# Minibinder design against a Pseudomonadota alpha/beta hydrolase

The starting design was a 67-residue helical minibinder that laid its third helix across a loop-rich face of the target, an alpha/beta hydrolase family protein from Pseudomonadota. Nothing was measured in the lab: every structure and outcome here came from a prediction model.

Target: MSKQILFVQGGGEGVHDAWDDRLVRSLERELGREYTILYPRMPDEADPRYSSWKAALLDEFDDLDDGTILIGHSLGGAILIHVLVEQRPKRMLGAISLIAAPFFGGGGWQSDEIEPLTVTAQRLPADVPVHLYHGTADDIVPIEHLQLYAKAIPQATIHVLANRDHQLNNGLSDVARDIRDVF

Starting design: SKEEYKRRFKELVERAKREARTLEEKRAFLEEFAALALAYEEKFGPTREALVLFQATAVYRTLVEEQ

Predicted structure:
């Protein structure tokens, strides 16, 4: 039985097939056939709505294996963490990994659909590892958002990746190493 | 309104698909994408929608540059 990963794409026209697929392929190359990566197409990626993406994620959660690792990139990471805080999956999670995720909350960004993330609102299982990755050269989501996540998720392990952009230069070898060795 | 900017972005995407044939034409459309995303952010701030527009622009830029 292969180990299961759910990868949640970012938002924007062409992101699934021409942008974040490169991250998924990097993970596949690094992890090999021991892992199965689920990469569902999120609804209306060009105009993502929180309610639609939440519903899609909850449907995905219903079919996960116990021990599945959840990975979200950019907007997908932000929506993933908000959904997990709002409604825990029934399955036991292996880990949660956020890559270059914007922080919607105090000191970060605003949204009319996404309730601000606060420390008191965070309800993640204490025994599930949380890993946050951000590149110092990210010119789309400023690296300062990583500090906001660190305050909101005190159990998280923080990874600052030098000279990596919003896509971590299309290479997820650091994430793959942690999946094999630390998760 | 936010909805007007989304409509303008959709129209720009469709125009680029129809009209951009040469590298020079694609670069001109890239400038329009970037300008619209920046105008949105300037008016409404760093929001979910602004991120979406910036990422779509980055995708198009990458596709143009890899030609």
């Amino acid at each position: 039985m292969s180990k299961q990963i759910l990868f949640v794409q970012g938002g924007g026209e062409g992101v699934h097939d021409a942008w974040d697929d490169r991250l998924v392929r990097s993970l596949e190359r690094e992890l090999g056939r021991e892992y199965t990566i689920l990469y569902p197409r999120m609804p209306d990626e060009a105009d993502p709505r929180y309610s639609s993406w939440k519903a899609a994620l909850l449907d995905e959660f219903d079919d996960l294996d116990d021990g599945t690792i959840l990975i979200g990139h950019s907007l997908g990471g932000a929506i993933l963490i908000h959904v997990l805080v709002e409604q825990r999956p029934k399955r036991m999670l292996g880990a949660i990994s956020l890559i270059a995720a914007p922080f919607f909350g105090g000191g970060g960004w605003q949204s009319d659909e996404i309730e601000p993330l606060t420390v008191t609102a965070q309800r993640l299982p204490a025994d599930v590892p949380v890993h946050l990755y951000h590149g110092t050269a990210d010119d789309i989501v400023p690296i300062e958002h990583l500090q906001l996540y660190a305050k909101a998720i005190p159990q998280a392990t923080i990874h600052v990746l030098a000279n990596r952009d919003h896509q971590l230069n299309n290479g997820l070898s650091d994430v793959a190493r942690d999946i094999r060795d630390v998760f | 309104s936010k909805e007007e900017y989304k409509r303008r972005f959709k129209e720009l995407v469709e125009r680029a698909k129809r009209e951009a044939r040469t590298l020079e034409e694609k670069r001109a459309f890239l400038e329009e994408f970037a300008a619209l995303a920046l105008a949105y952010e300037e008016k409404f701030g760093p929001t979910r929608e602004a991120l979406v527009l910036f990422q779509a622009t980055a995708v198009y830029r990458t596709l143009v540059e890899e030609q």

At one end of that helix, binder R48 and L51 sat among target L75, P102, F104, W109 and E113. Farther along, binder A58, V59 and T62 covered target W19, and binder E66 paired with target R22. From helix 1, binder K6 reached target D47.

## Round 1: V52A

V52A was predicted to bind better and was carried forward. In helix 3, valine had touched target G11 and P48, while alanine kept only P48. Binder R48 also gained a hydrogen bond to target S111 and contact with E113, so the smaller side chain may have let the helix settle differently.

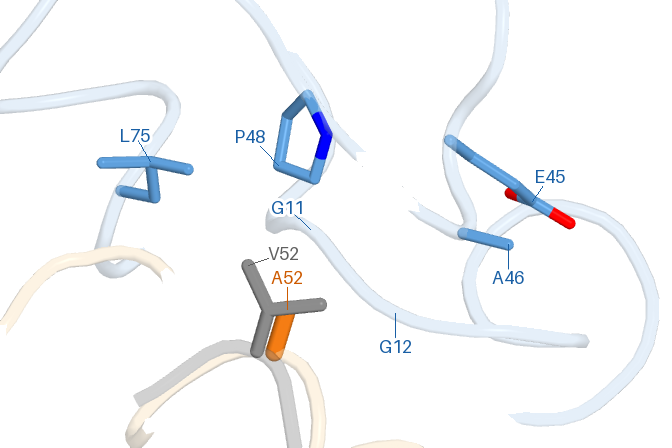
V52A near target G11 and P48, with the old side chain gray, the new one orange and target residues blue. Each close-up shows one of several predicted models, with close polar atoms joined by dashes; the text goes by what most predictions agree on, which may be fewer bonds.

## Round 2: T62E

T62E was predicted to destabilize the complex. Glutamate kept threonine's contact with target W19 and added a salt bridge to R22. Holding a charge against the tryptophan ring may have cost more than that pairing returned.

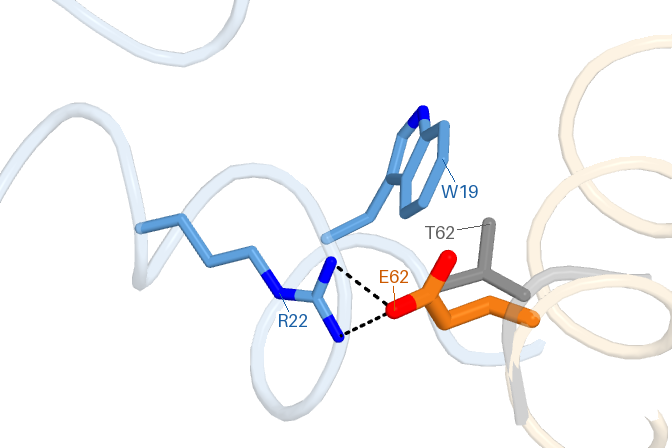
T62E beside target W19 and R22.

## Round 3: V13R

With V13R in helix 1, the design was predicted to bind worse. Valine had rested against target E13, and arginine added a salt bridge to it, but binder R48 lost its hydrogen bond to target S111. An exposed ion pair may have been worth little here.

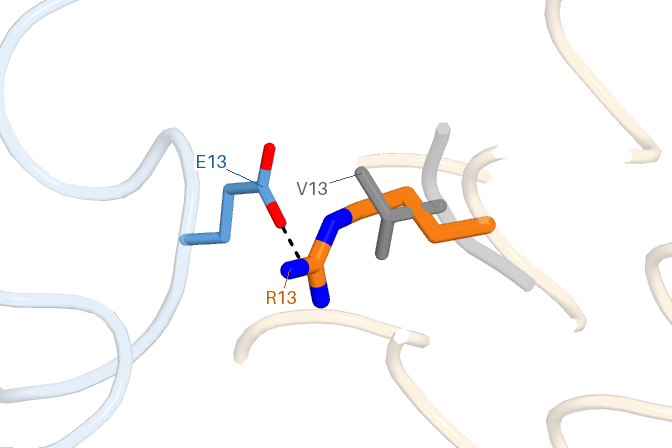
V13R next to target E13.

## Round 4: K17R

K17R left predicted binding essentially unchanged and was not kept. Lysine and arginine each formed a salt bridge from helix 1 to target E13, suggesting that either positive side chain served.

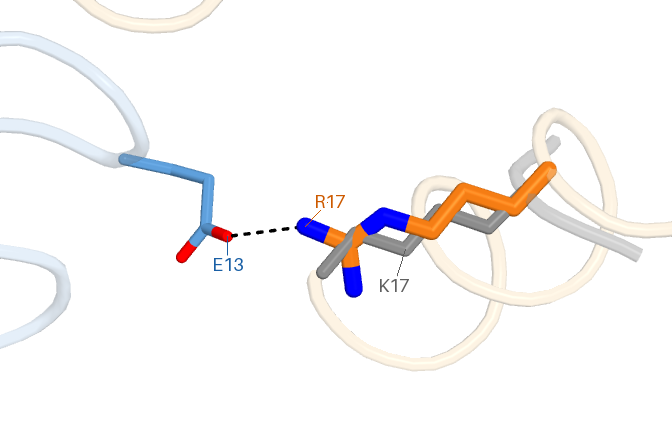
K17R and target E13.

## Round 5: R48K

R48K was predicted to stabilize the complex and joined V52A in the best design so far. Like arginine, lysine touched target L75, hydrogen-bonded to the backbone of target P48 and paired with E113. It gave up the links to S111 and D112, but reached F104 and no longer sat close to the positive target R49. Better fit and less repulsion plausibly outweighed the lost bonds.

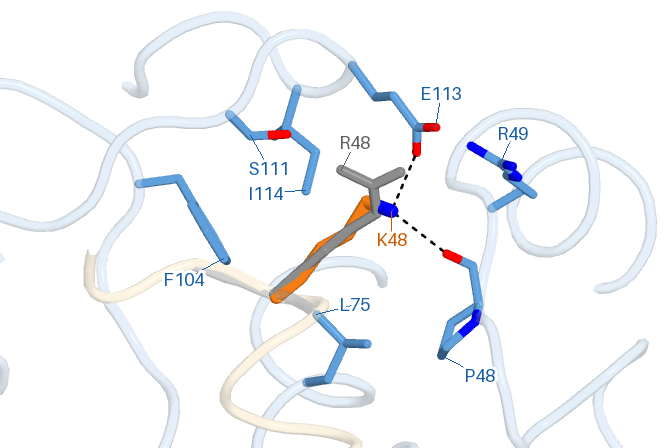
R48K among target P48, R49, L75, F104 and E113.

## Round 6: L63A + E66Q

This pair was predicted to bind worse. Neither leucine nor alanine at binder position 63 made lasting target contact, while neutral Q66 only grazed target R22, where glutamate had formed a salt bridge. Losing that bridge was a likely cause, though neither mutation was tried alone.

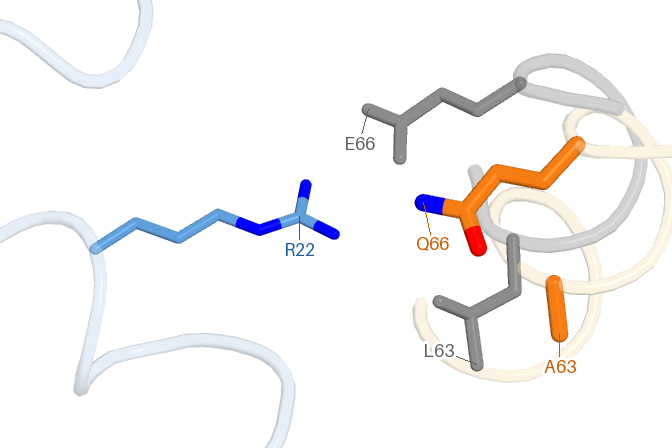
L63A + E66Q with target R22.

## Round 7: K48L

The complex was predicted to be less stable with K48L. Leucine touched target P48 and L75 but lost lysine's backbone hydrogen bond, F104 contact and salt bridge to E113. A purely hydrophobic side chain apparently could not satisfy this partly polar pocket.

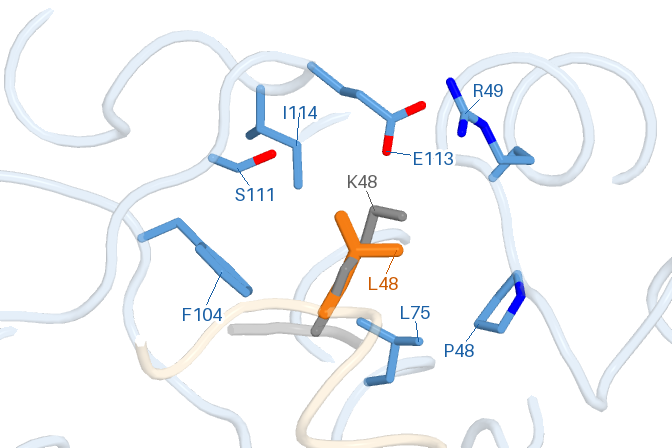
K48L near target P48, L75, F104 and E113.

## Round 8: K48H + Q55S

Together, K48H + Q55S were predicted to bind better, and both were carried forward. Histidine traded lysine's salt bridge and backbone bond for hydrogen bonds to target S111 and E113, and its ring lay against L75, F104 and I114. Mid-helix, glutamine had only brushed its target neighbors, whereas serine settled against W19.

Elsewhere, binder K2 paired with target D112, and binder A56 and L63 met target G12 and A18, while binder T62 left W19. The helix may have reseated, but the gain could not be assigned to either mutation.

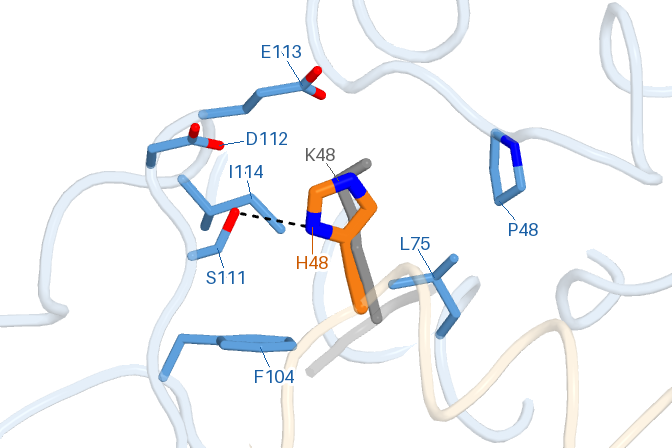
K48H among target L75, F104, S111, E113 and I114.

## Round 9: P46V + E49D

P46V + E49D was predicted to bind far worse. In the loop before helix 3, valine kept proline's contact with target W109 and added a backbone hydrogen bond to Q110. At binder position 49, one nearby negative charge, target E113, was exchanged for another, D47. The contacts did not explain so large a drop; losing proline's rigidity or placing aspartate in a helix might have contributed.

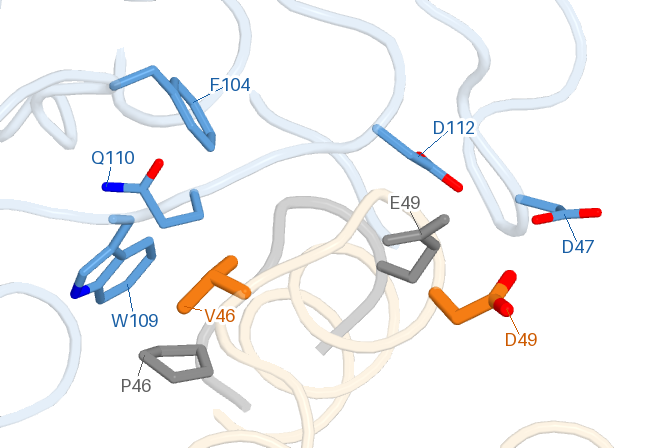
P46V + E49D near target D47, W109 and Q110.

## Round 10: H48R

Restoring arginine with H48R was predicted to destabilize the complex. It formed a salt bridge to target E113 and a backbone bond to target P48, but lost histidine's contacts with S111 and I114. It also came close to target R49 again, consistent with the repulsion suspected in round 5.

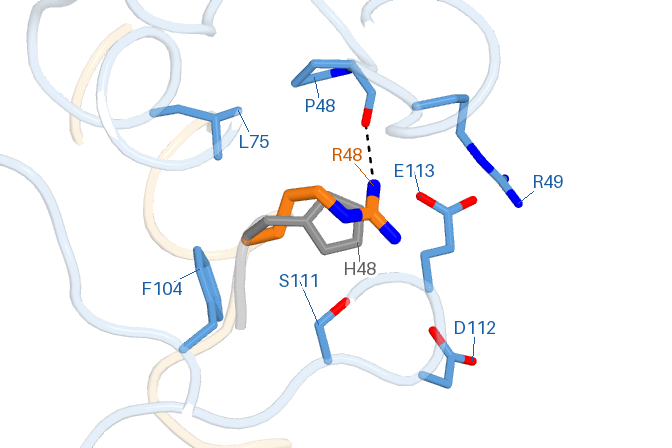
H48R among target P48, R49, S111 and E113.

## Round 11: A52V + S55T

A52V + S55T made little difference to predicted binding and was not adopted. Valine regained target G11, and threonine touched W19 as serine had. Binder H48 leaned onto target S111, losing L75 and its hydrogen bond to E113. The extra bulk seemed to be absorbed by small shifts.

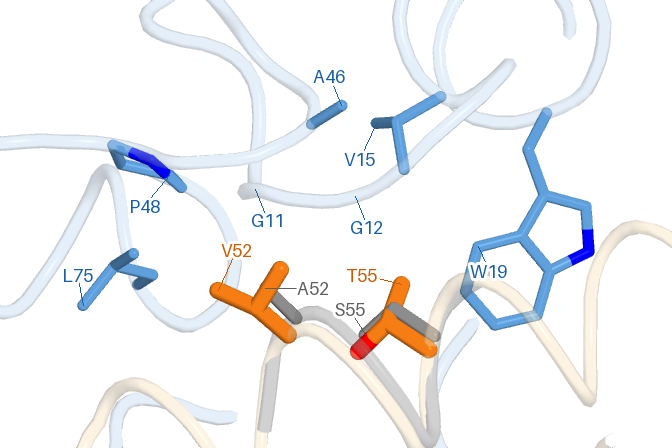
A52V + S55T near target G11, W19 and P48.

## Round 12: A52V

On its own, A52V was also predicted to bind about as well as the best design so far, which kept alanine. Valine again reached target G11, and binder H48 shifted in the same way. Alanine's advantage in round 1 therefore seemed to depend on its neighbors, and threonine at binder position 55 appeared neutral.

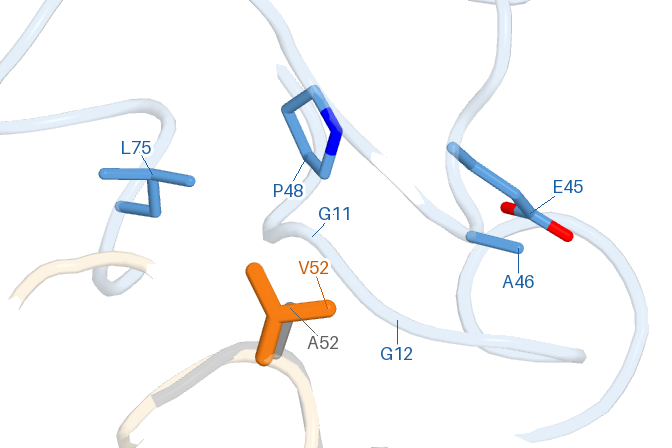
A52V beside target G11 and P48.

## Round 13: T47W

T47W was predicted to destabilize the complex severely. The loop threonine had only skimmed target F104, W109 and Q110. With tryptophan, the binder could not be placed reliably, so its contacts were unknown; the large ring may not have fitted.

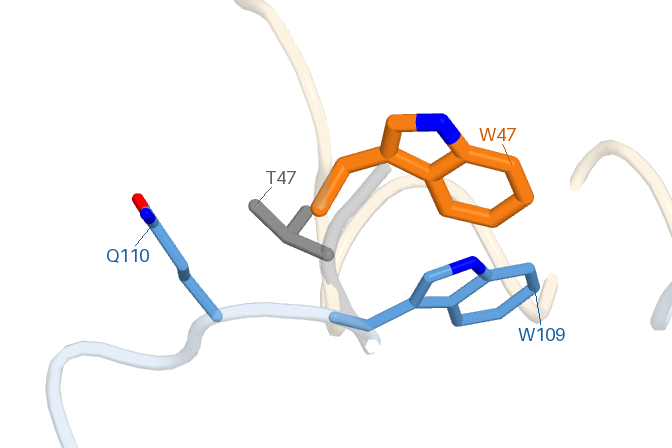
T47W near target W109 and Q110.

## Round 14: P46M + S55G

Predicted binding was worse with P46M + S55G. Methionine still touched target W109, but glycine largely lost serine's contact with W19, and binder H48 slipped off target L75. Both mutations could have added backbone flexibility, and their effects were not separated.

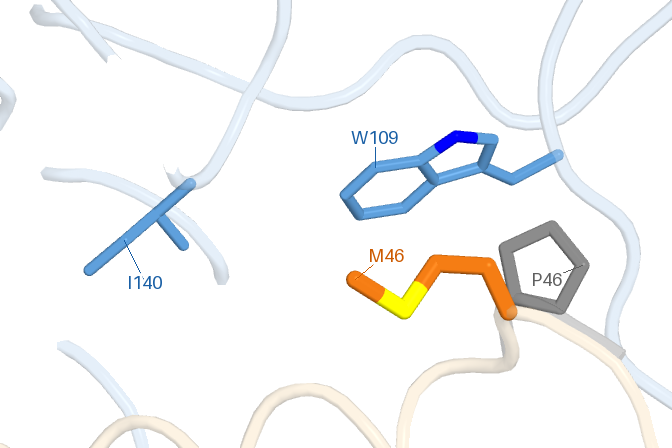
P46M near target W109 and I140.

## Round 15: H48Y

H48Y was predicted to bind worse. Tyrosine kept histidine's nonpolar contacts and its hydrogen bond to target E113, and also pressed against target P48 and S111. It lost the hydrogen bond to S111, however, and the larger ring may have crowded the pocket.

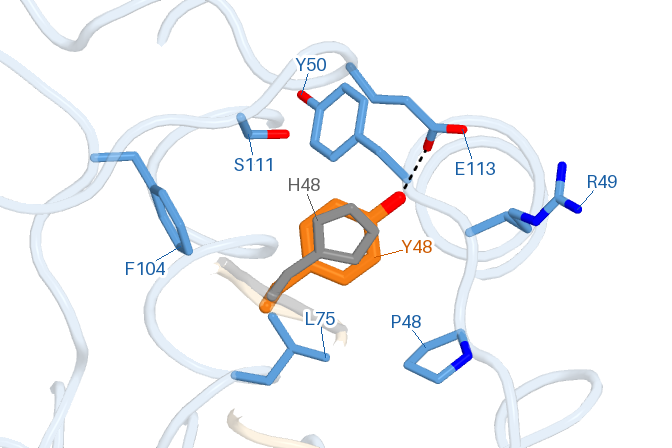
H48Y among target P48, L75, F104, S111 and E113.

## What the target wants from a binder

The best design overall came from round 8. It carried R48H + V52A + Q55S and was predicted to bind far better than the start, with a confidently modelled interface.

Final design: SKEEYKRRFKELVERAKREARTLEEKRAFLEEFAALALAYEEKFGPTHEALALFSATAVYRTLVEEQ

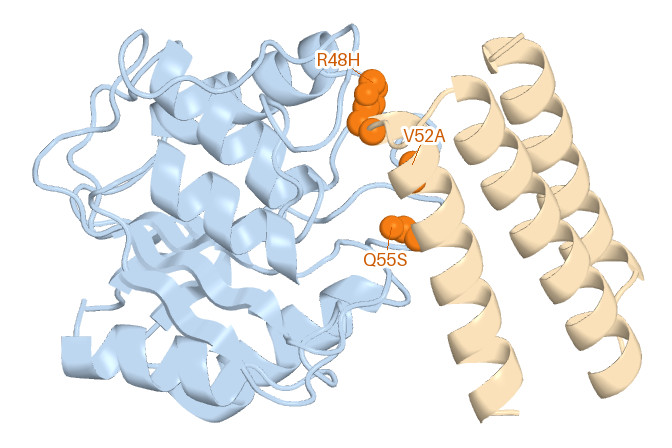
The final complex, with the target pale blue, the binder pale orange and side chains that differ from the start as orange spheres.

The predictions favored a compact polar ring at binder position 48, able to lie against target L75, F104 and I114 while hydrogen-bonding to S111 and E113. Histidine outperformed arginine and tyrosine, and lysine outperformed arginine and leucine. Small residues suited binder positions 52 and 55, although valine and threonine were tolerated alongside H48.

Binder L51, A56, A58 and V59, never mutated, supplied nonpolar contact from target W109 to W19. At the rim, the modelled salt bridges joined binder K2, K6, K17 and E66 to target D112, D47, E13 and R22, respectively.

The predictions argued against tryptophan at binder position 47 and added charges at 13 and 62, even though those charges formed salt bridges. Less certainly, since they changed only in paired mutations, binder P46, E49 and E66 looked worth keeping, and glycine at 55 worth avoiding.